Student: The target is an IPExxxVDY family protein from a Bacteroidota bacterium, possibly just one domain: MAKFTLDIEYDYDFNLIGLCCHARDYKICWSINNYLGFDFTRQDNLKLITKVSTSEFSFFYYEDEDAQQEYSLISNRGTGGLLLPEQKQADYFLKLSGPVSNKQMERLIGKLKELDIIITAFPIEVEHLKSKQNLLLE

The starting design is a 66-residue minibinder: NPEGETDEELEERLIRYNIAVAMVKRTERRLRRLARRLARSGDFEGAERVLEALERFSEEAERALQ

Backbone model:
Amino acid sequence: MAKFTLDIEYDYDFNLIGLCCHARDYKICWSINNYLGFDFTRQDNLKLITKVSTSEFSFFYYEDEDAQQEYSLISNRGTGGLLLPEQKQADYFLKLSGPVSNKQMERLIGKLKELDIIITAFPIEVEHLKSKQNLLLE
Amino acid sequence: NPEGETDEELEERLIRYNIAVAMVKRTERRLRRLARRLARSGDFEGAERVLEALERFSEEAERALQ
Repeated sequence: MAKFTLDIEYDYDFNLIGLCCHARDYKICWSINNYLGFDFTRQDNLKLITKVSTSEFSFFYYEDEDAQQEYSLISNRGTGGLLLPEQKQADYFLKLSGPVSNKQMERLIGKLKELDIIITAFPIEVEHLKSKQNLLLE
Repeated sequence: NPEGETDEELEERLIRYNIAVAMVKRTERRLRRLARRLARSGDFEGAERVLEALERFSEEAERALQ
């Protein structure tokens, strides 16, 4: 067997949507699954370890094998603070990896806005986020 | 704490550790899904090989993260 190594990769090739939603994580998860036909399932929480604490964030995952797309639904509000403090207005993030056109993103955001529990949904430019490495914890 | 680190060096090490743990969990999740797909398609020997690879990966990753 080849020698095992863990080479850290900072891969930001994904799309990010902020969601403003007062509902609890299981409600937003169920609503998205029901309306969009997704199959998000709860995973172990994301853990962010700092010098002073470990913060945990709700994490749900869905893979669309036909589209070769992976979706992560992640709470911005954790046990020790925010996952992305520079995006404090977002309650949740939807992270989408895989091939997707701008038109598909616009349709996805539009459908998310149709959910009665979602106050608004907006695309987030990841490149300039100071805390973007925290989006690699899933 | 490896004593003698600056605060900045410690913060960077924690960031790298957080990401490494996530990379391990992602790989484990993907291998479990592959094994399930193989089993559902009737390829039980393939599923078994994937689960064995998963176990080896998890053991090696645990050591690497220590």

Where does it sit?

Tutor: Its first helix runs along the target's strand residues L48 to T50, touches loop residues I8, Y10 and L136 to E138, and reaches acidic E63, E65 and E70. Its second helix meets target F4 and L6. All structures and binding outcomes here are computed, not measured.

Student: The first trial mutates the binder with N18V+A64F. N18 touches target L48, I49 and L137 and hydrogen-bonds to the I49 backbone; A64 touches target F4 and L6. Gain, loss, or wash?

Tutor: A large predicted loss, with no reliable placement on the target. Valine's side chain cannot make that hydrogen bond, though the bulky phenylalanine may also contribute.

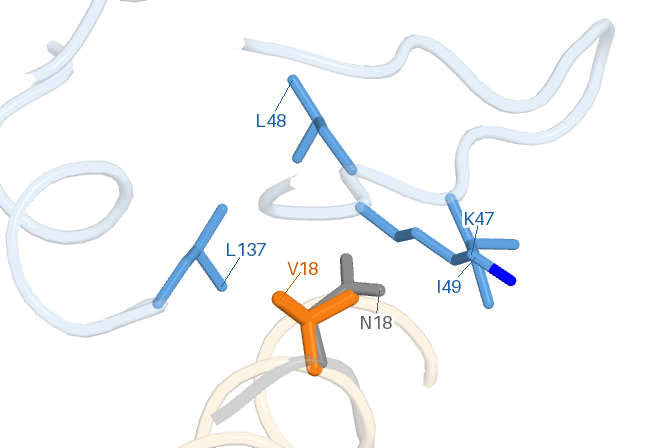
N18V overlaid on the earlier pose near target L48, I49 and L137, with the old side chain gray, the new orange and target residues blue. Here and below, any dashes link polar atoms that lie close in one sampled model; the discussion ignores those that don't recur across predictions.

Student: Next is L14H+N18V+A61W. L14 rests on target T50 and K51, and A61 on target F4. I claim it beats the starting design. Agree?

Tutor: Disagree; it is predicted to bind far worse, again without a trustworthy pose. N18V is the common suspect, but is not isolated.

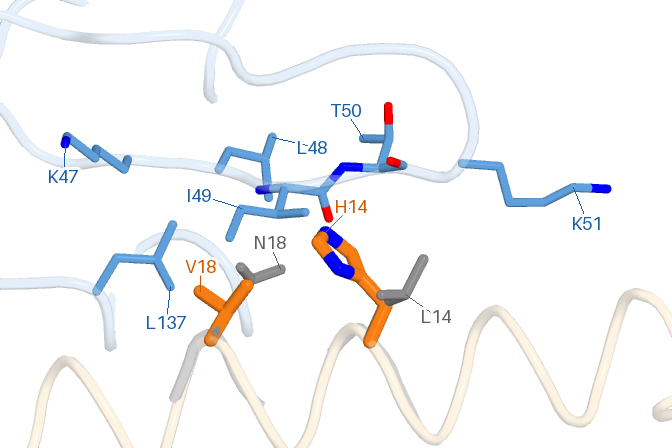
N18V and L14H overlaid on the earlier pose, beside target I49, T50 and K51.

Student: In M23R+K25R, M23 starts against target I8, while K25 has no steady partner. Is the variant predicted to bind better?

Tutor: Yes, and it becomes the current lead. R23 meets target Y10, and binder E12, I15 and R16 pick up target L6. R25 sits near the like-charged target K47, so the contacts don't clearly explain the gain.

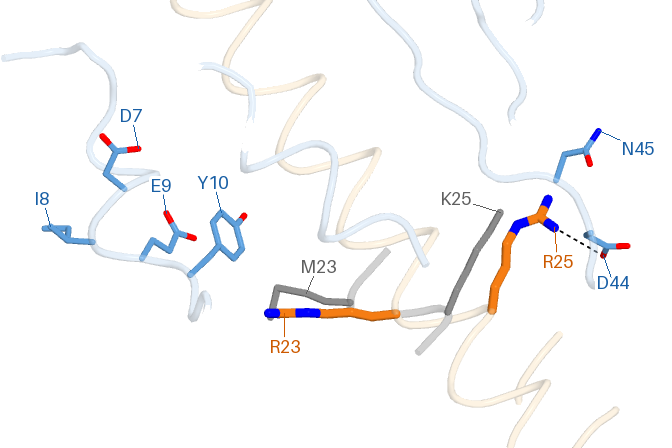
M23R and K25R with target I8, Y10, D44 and N45.

Student: What about I15V+A22G? I15 touches target L6 and Q133, and A22 touches target L137.

Tutor: A predicted gain, so both carry forward. V15 keeps Q133, G22 only grazes the target, and the pose shifts, with binder R25 hydrogen-bonding to the target's D44 backbone. Smaller side chains may let the helix settle differently.

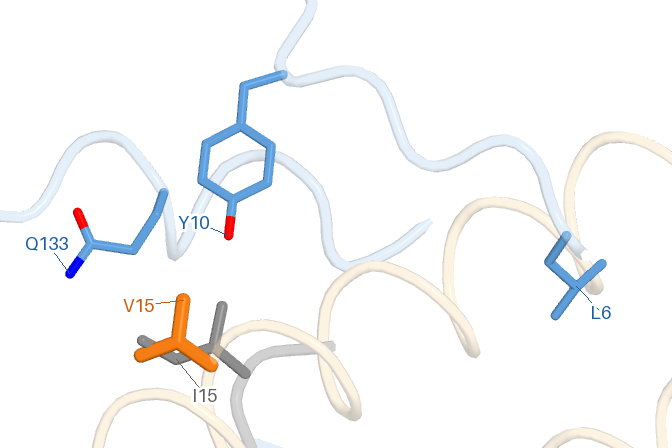
I15V with target L6, Y10 and Q133.

Student: Suppose I claim I19L+R29M beats the current lead. I19 contacts target I8, Y10 and L136; R29 lies on target Y61 and pairs with target E138.

Tutor: I disagree; predicted binding is worse. L19 trades I8 for target Q133. M29 touches target F59 and Y61, but being neutral it loses the salt bridge, a plausible cost.

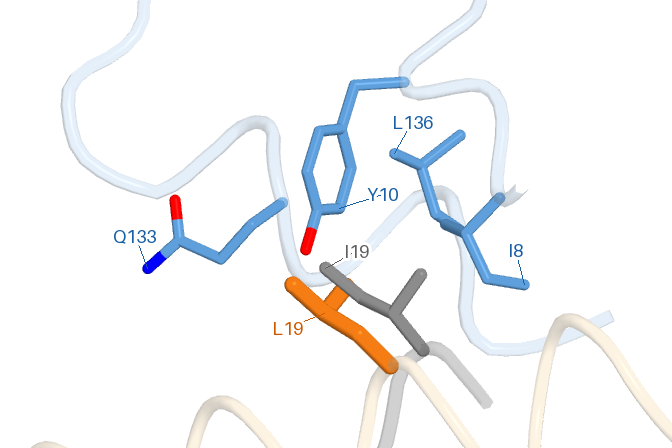
I19L with target I8, Y10, Q133 and L136.

Student: Does Y17M+R25V come out ahead? Y17 leans on target I49; R25 touches target F59 and hydrogen-bonds to the backbone of target D44 and N45.

Tutor: No, it is predicted worse. M17 retains I49, while V25 touches only target E138. Valine lacks arginine's reach and hydrogen-bond donors, which may account for the drop.

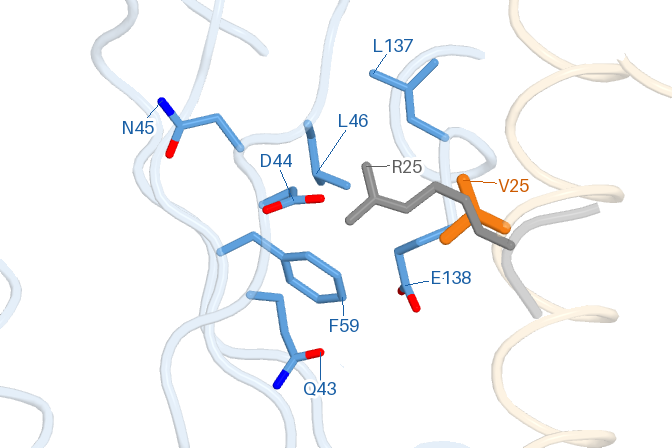
R25V with target D44, N45, F59 and E138.

Student: Gain, loss, or wash for N18H+E60F? N18 still holds the target's I49 backbone, and E60 touches target F4.

Tutor: A heavy predicted loss, leaving no dependable pose. Histidine can hydrogen-bond, but its ring may not fit where asparagine's amide does. E60F could share the blame.

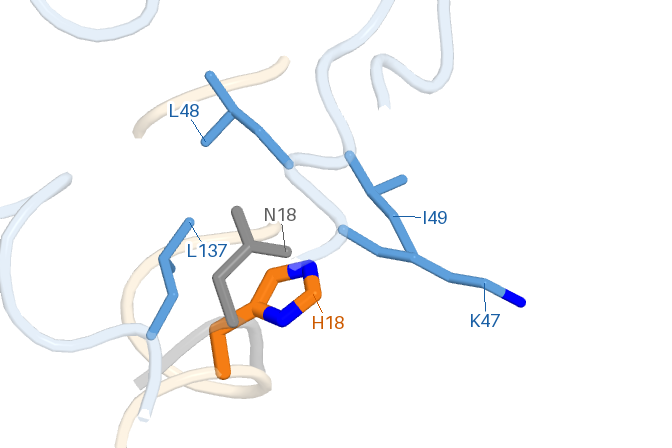
N18H overlaid on the earlier pose, near target L48, I49 and L137.

Student: G22N+L65W replaces a glycine that skims target L136 to E138 and a leucine on target L6. Claim: it binds better.

Tutor: The prediction disagrees: far worse. N22 presses on target L137, W65 finds no steady partner, and the pose shifts. Added bulk at 22 may displace the helix.

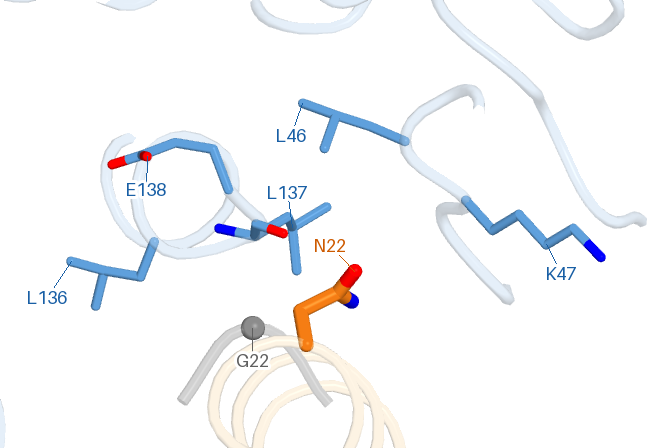
G22N with target L136, L137 and E138.

Student: Is R26M+F57I+A61I predicted better? R26 hydrogen-bonds to the target's E138 backbone, while F57 and A61 touch target F4.

Tutor: No, worse. M26 still touches E138 without the hydrogen bond, neither isoleucine holds F4, and the pose moves. Either loss could matter.

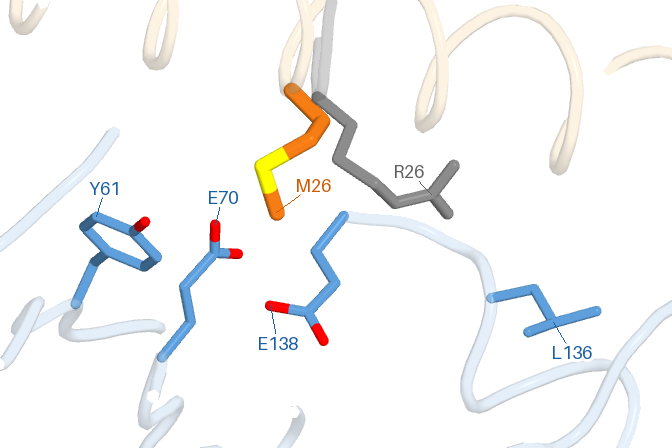
R26M with target L136 and E138.

Student: Now I19L+E60Y, changing the isoleucine on target I8, Y10 and L136 and the glutamate on target F4. Which way does it go?

Tutor: A predicted wash, so the current lead stays. L19 contacts target Q133 and L136, and Y60 has no lasting contact. Leucine seems tolerable, which points toward R29M in the earlier pairing without proving it.

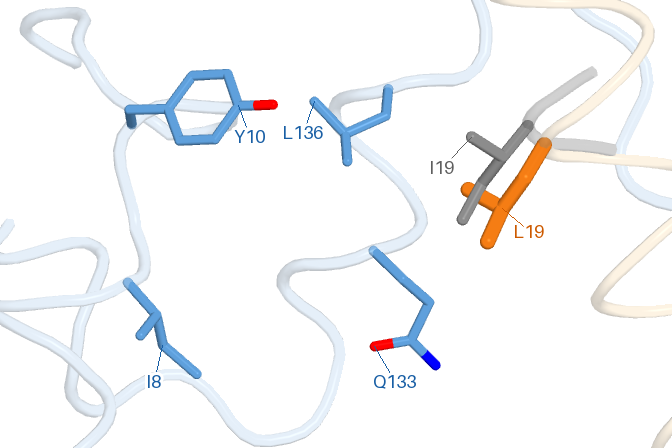
I19L with target I8, Y10, Q133 and L136.

Student: V24 touches target L6, and F57 target F4. Would you agree that V24W+F57I improves things?

Tutor: No, it is predicted about equal, and is not kept. Neither new residue keeps a steady contact, while binder R16 gains bonds to target E9 and Y10. The old contacts may be dispensable, or compensated for.

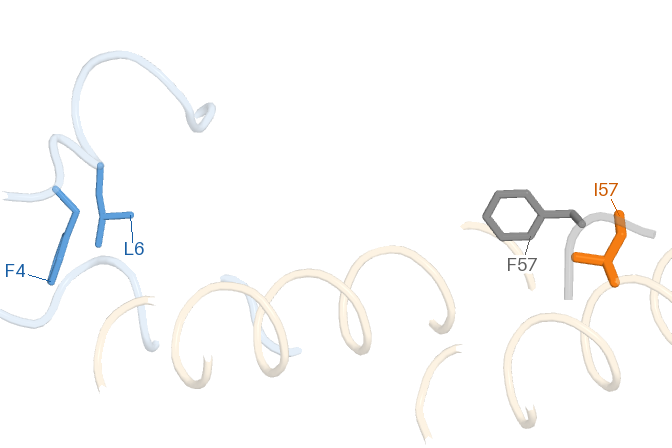
F57I with target F4 and L6.

Student: Is E11T+V15I+R23Y the better binder? E11 hardly reaches target K51, V15 touches target Q133, and R23 only brushes target D7.

Tutor: It is predicted better, and becomes the current lead. T11 and I15 make only faint contacts, while Y23 rests on target I8. An aromatic ring plausibly suits that hydrophobic side chain, though no mutation is isolated.

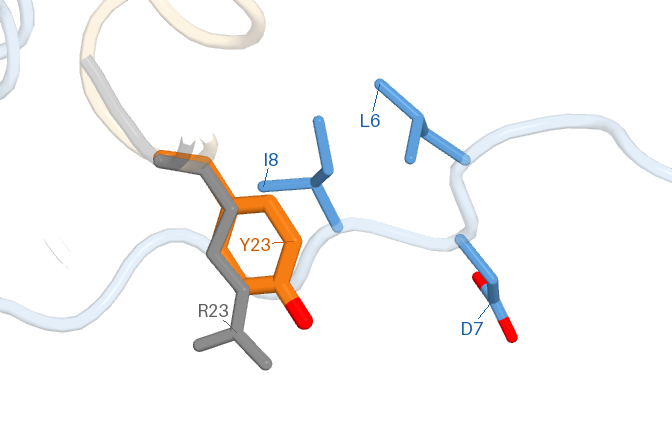
R23Y with target L6, D7 and I8.

Student: Check L14F+G22A+A64V for me. L14 sits on target T50 and K51, G22 skims the target loop at L137, and A64 touches target L6.

Tutor: A large predicted loss. F14 gives up both partners and just grazes target I49, A22 meets L137, and V64 keeps L6. Binder Y17 and R25 also lose contacts, so extra bulk may be unseating the helix.

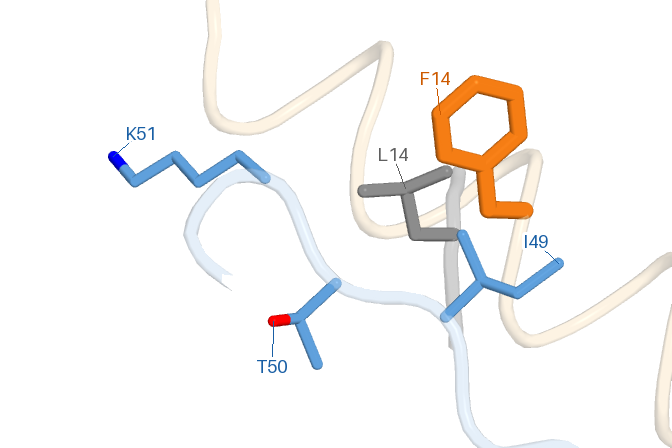
L14F with target I49, T50 and K51.

Student: N18M+I19M changes the asparagine on target L48 and I49 and the isoleucine on target Y10 and L136. My claim is that it binds better.

Tutor: Disagree; it is predicted far worse, with no credible placement. Methionine cannot replace the amide's backbone hydrogen bond, which fits the other N18 substitutions, although each had company.

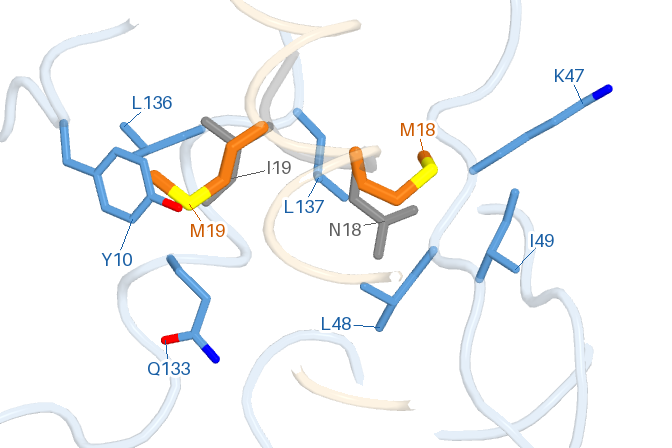
N18M and I19M overlaid on the earlier pose, with target Y10, L48, I49 and L136.

Student: Does A20F+R29Y bind better? A20 scarcely touches target L6 and I8; R29 lies on target Y61 and now pairs with target E70 and E138.

Tutor: No, the prediction is far worse. F20 reaches target F4 and I8, and Y29 keeps Y61, but both salt bridges vanish. Added packing apparently fails to replace charge.

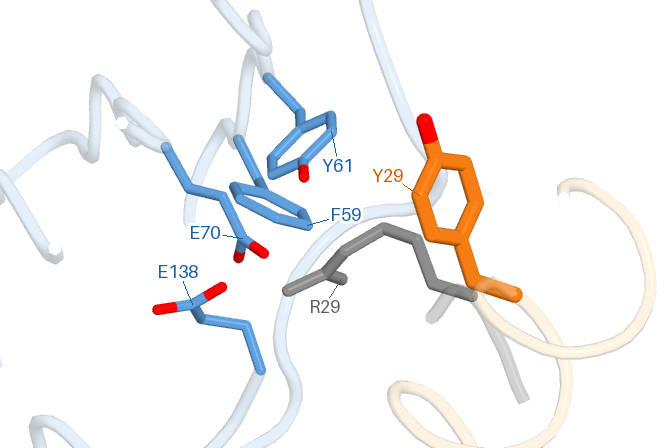
R29Y with target Y61, E70 and E138.

Student: And R16V+I19M+R29Y? R16 lightly touches target Y10, and I19 and R29 start as just described.

Tutor: A large predicted loss. V16 meets target I8, M19 keeps its partners, and Y29 hydrogen-bonds to the target's E63 backbone. The pose shifts, and binder N18 loses its packing against target L48 and I49. Removing the charge at 29 is again a suspect.

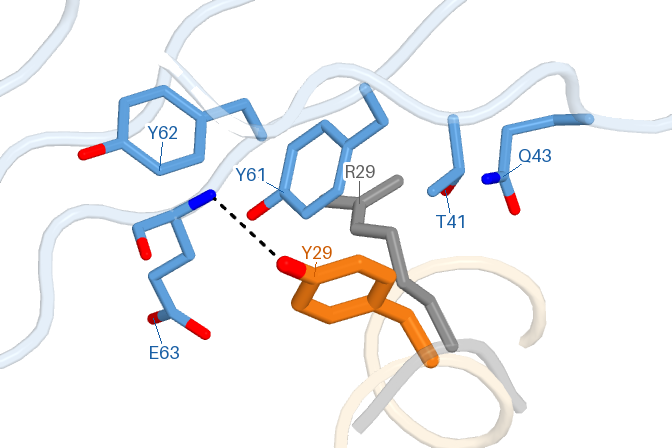
R29Y with the old binder overlaid on the new pose, near target Y61 and E63.

Student: Take I19V+R36Q, where I19 touches target Y10 and L136 and R36 has no steady contact. I say it beats the current lead.

Tutor: Agreed, it is predicted to bind better, and is kept. V19 retains both partners and Q36 has none; binder R33 gains target Y61 but loses its salt bridge to target E70. These contacts leave the improvement unexplained.

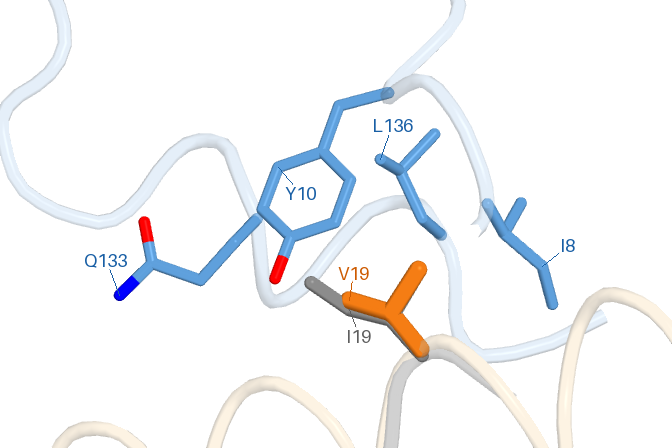
I19V with target I8, Y10, Q133 and L136.

Student: Which design is best overall?

Tutor: That one, predicted to bind far better than the start. It carries E11T+I19V+A22G+M23Y+K25R+R36Q, with position 15 back to isoleucine: NPEGETDEELTERLIRYNVAVGYVRRTERRLRRLAQRLARSGDFEGAERVLEALERFSEEAERALQ

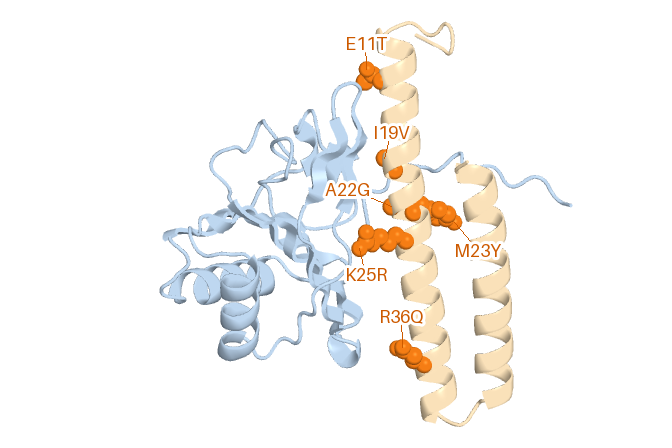
The final complex, with the target pale blue, the binder pale orange and side chains that differ from the start as orange spheres.

Student: So what does this target want from a binder?

Tutor: The predictions favor an interface carried by the first helix, with asparagine at 18 bonding to the target's I49 backbone and leucine at 14 against target T50 and K51. They favor a compact hydrophobic residue at 19 for target Y10 and L136, glycine at 22, and tyrosine at 23 on target I8. Arginines suit 25 and 26, donating hydrogen bonds to target backbone, and 29, 30, 33 and 40, facing the target's glutamates. The second helix's contacts with target F4 seem more negotiable.

The predictions argue against replacing N18, adding bulk at 14 or 22, and swapping R25, R26 or R29 for uncharged residues. Since mutations always came in groups, each of these preferences is an inference.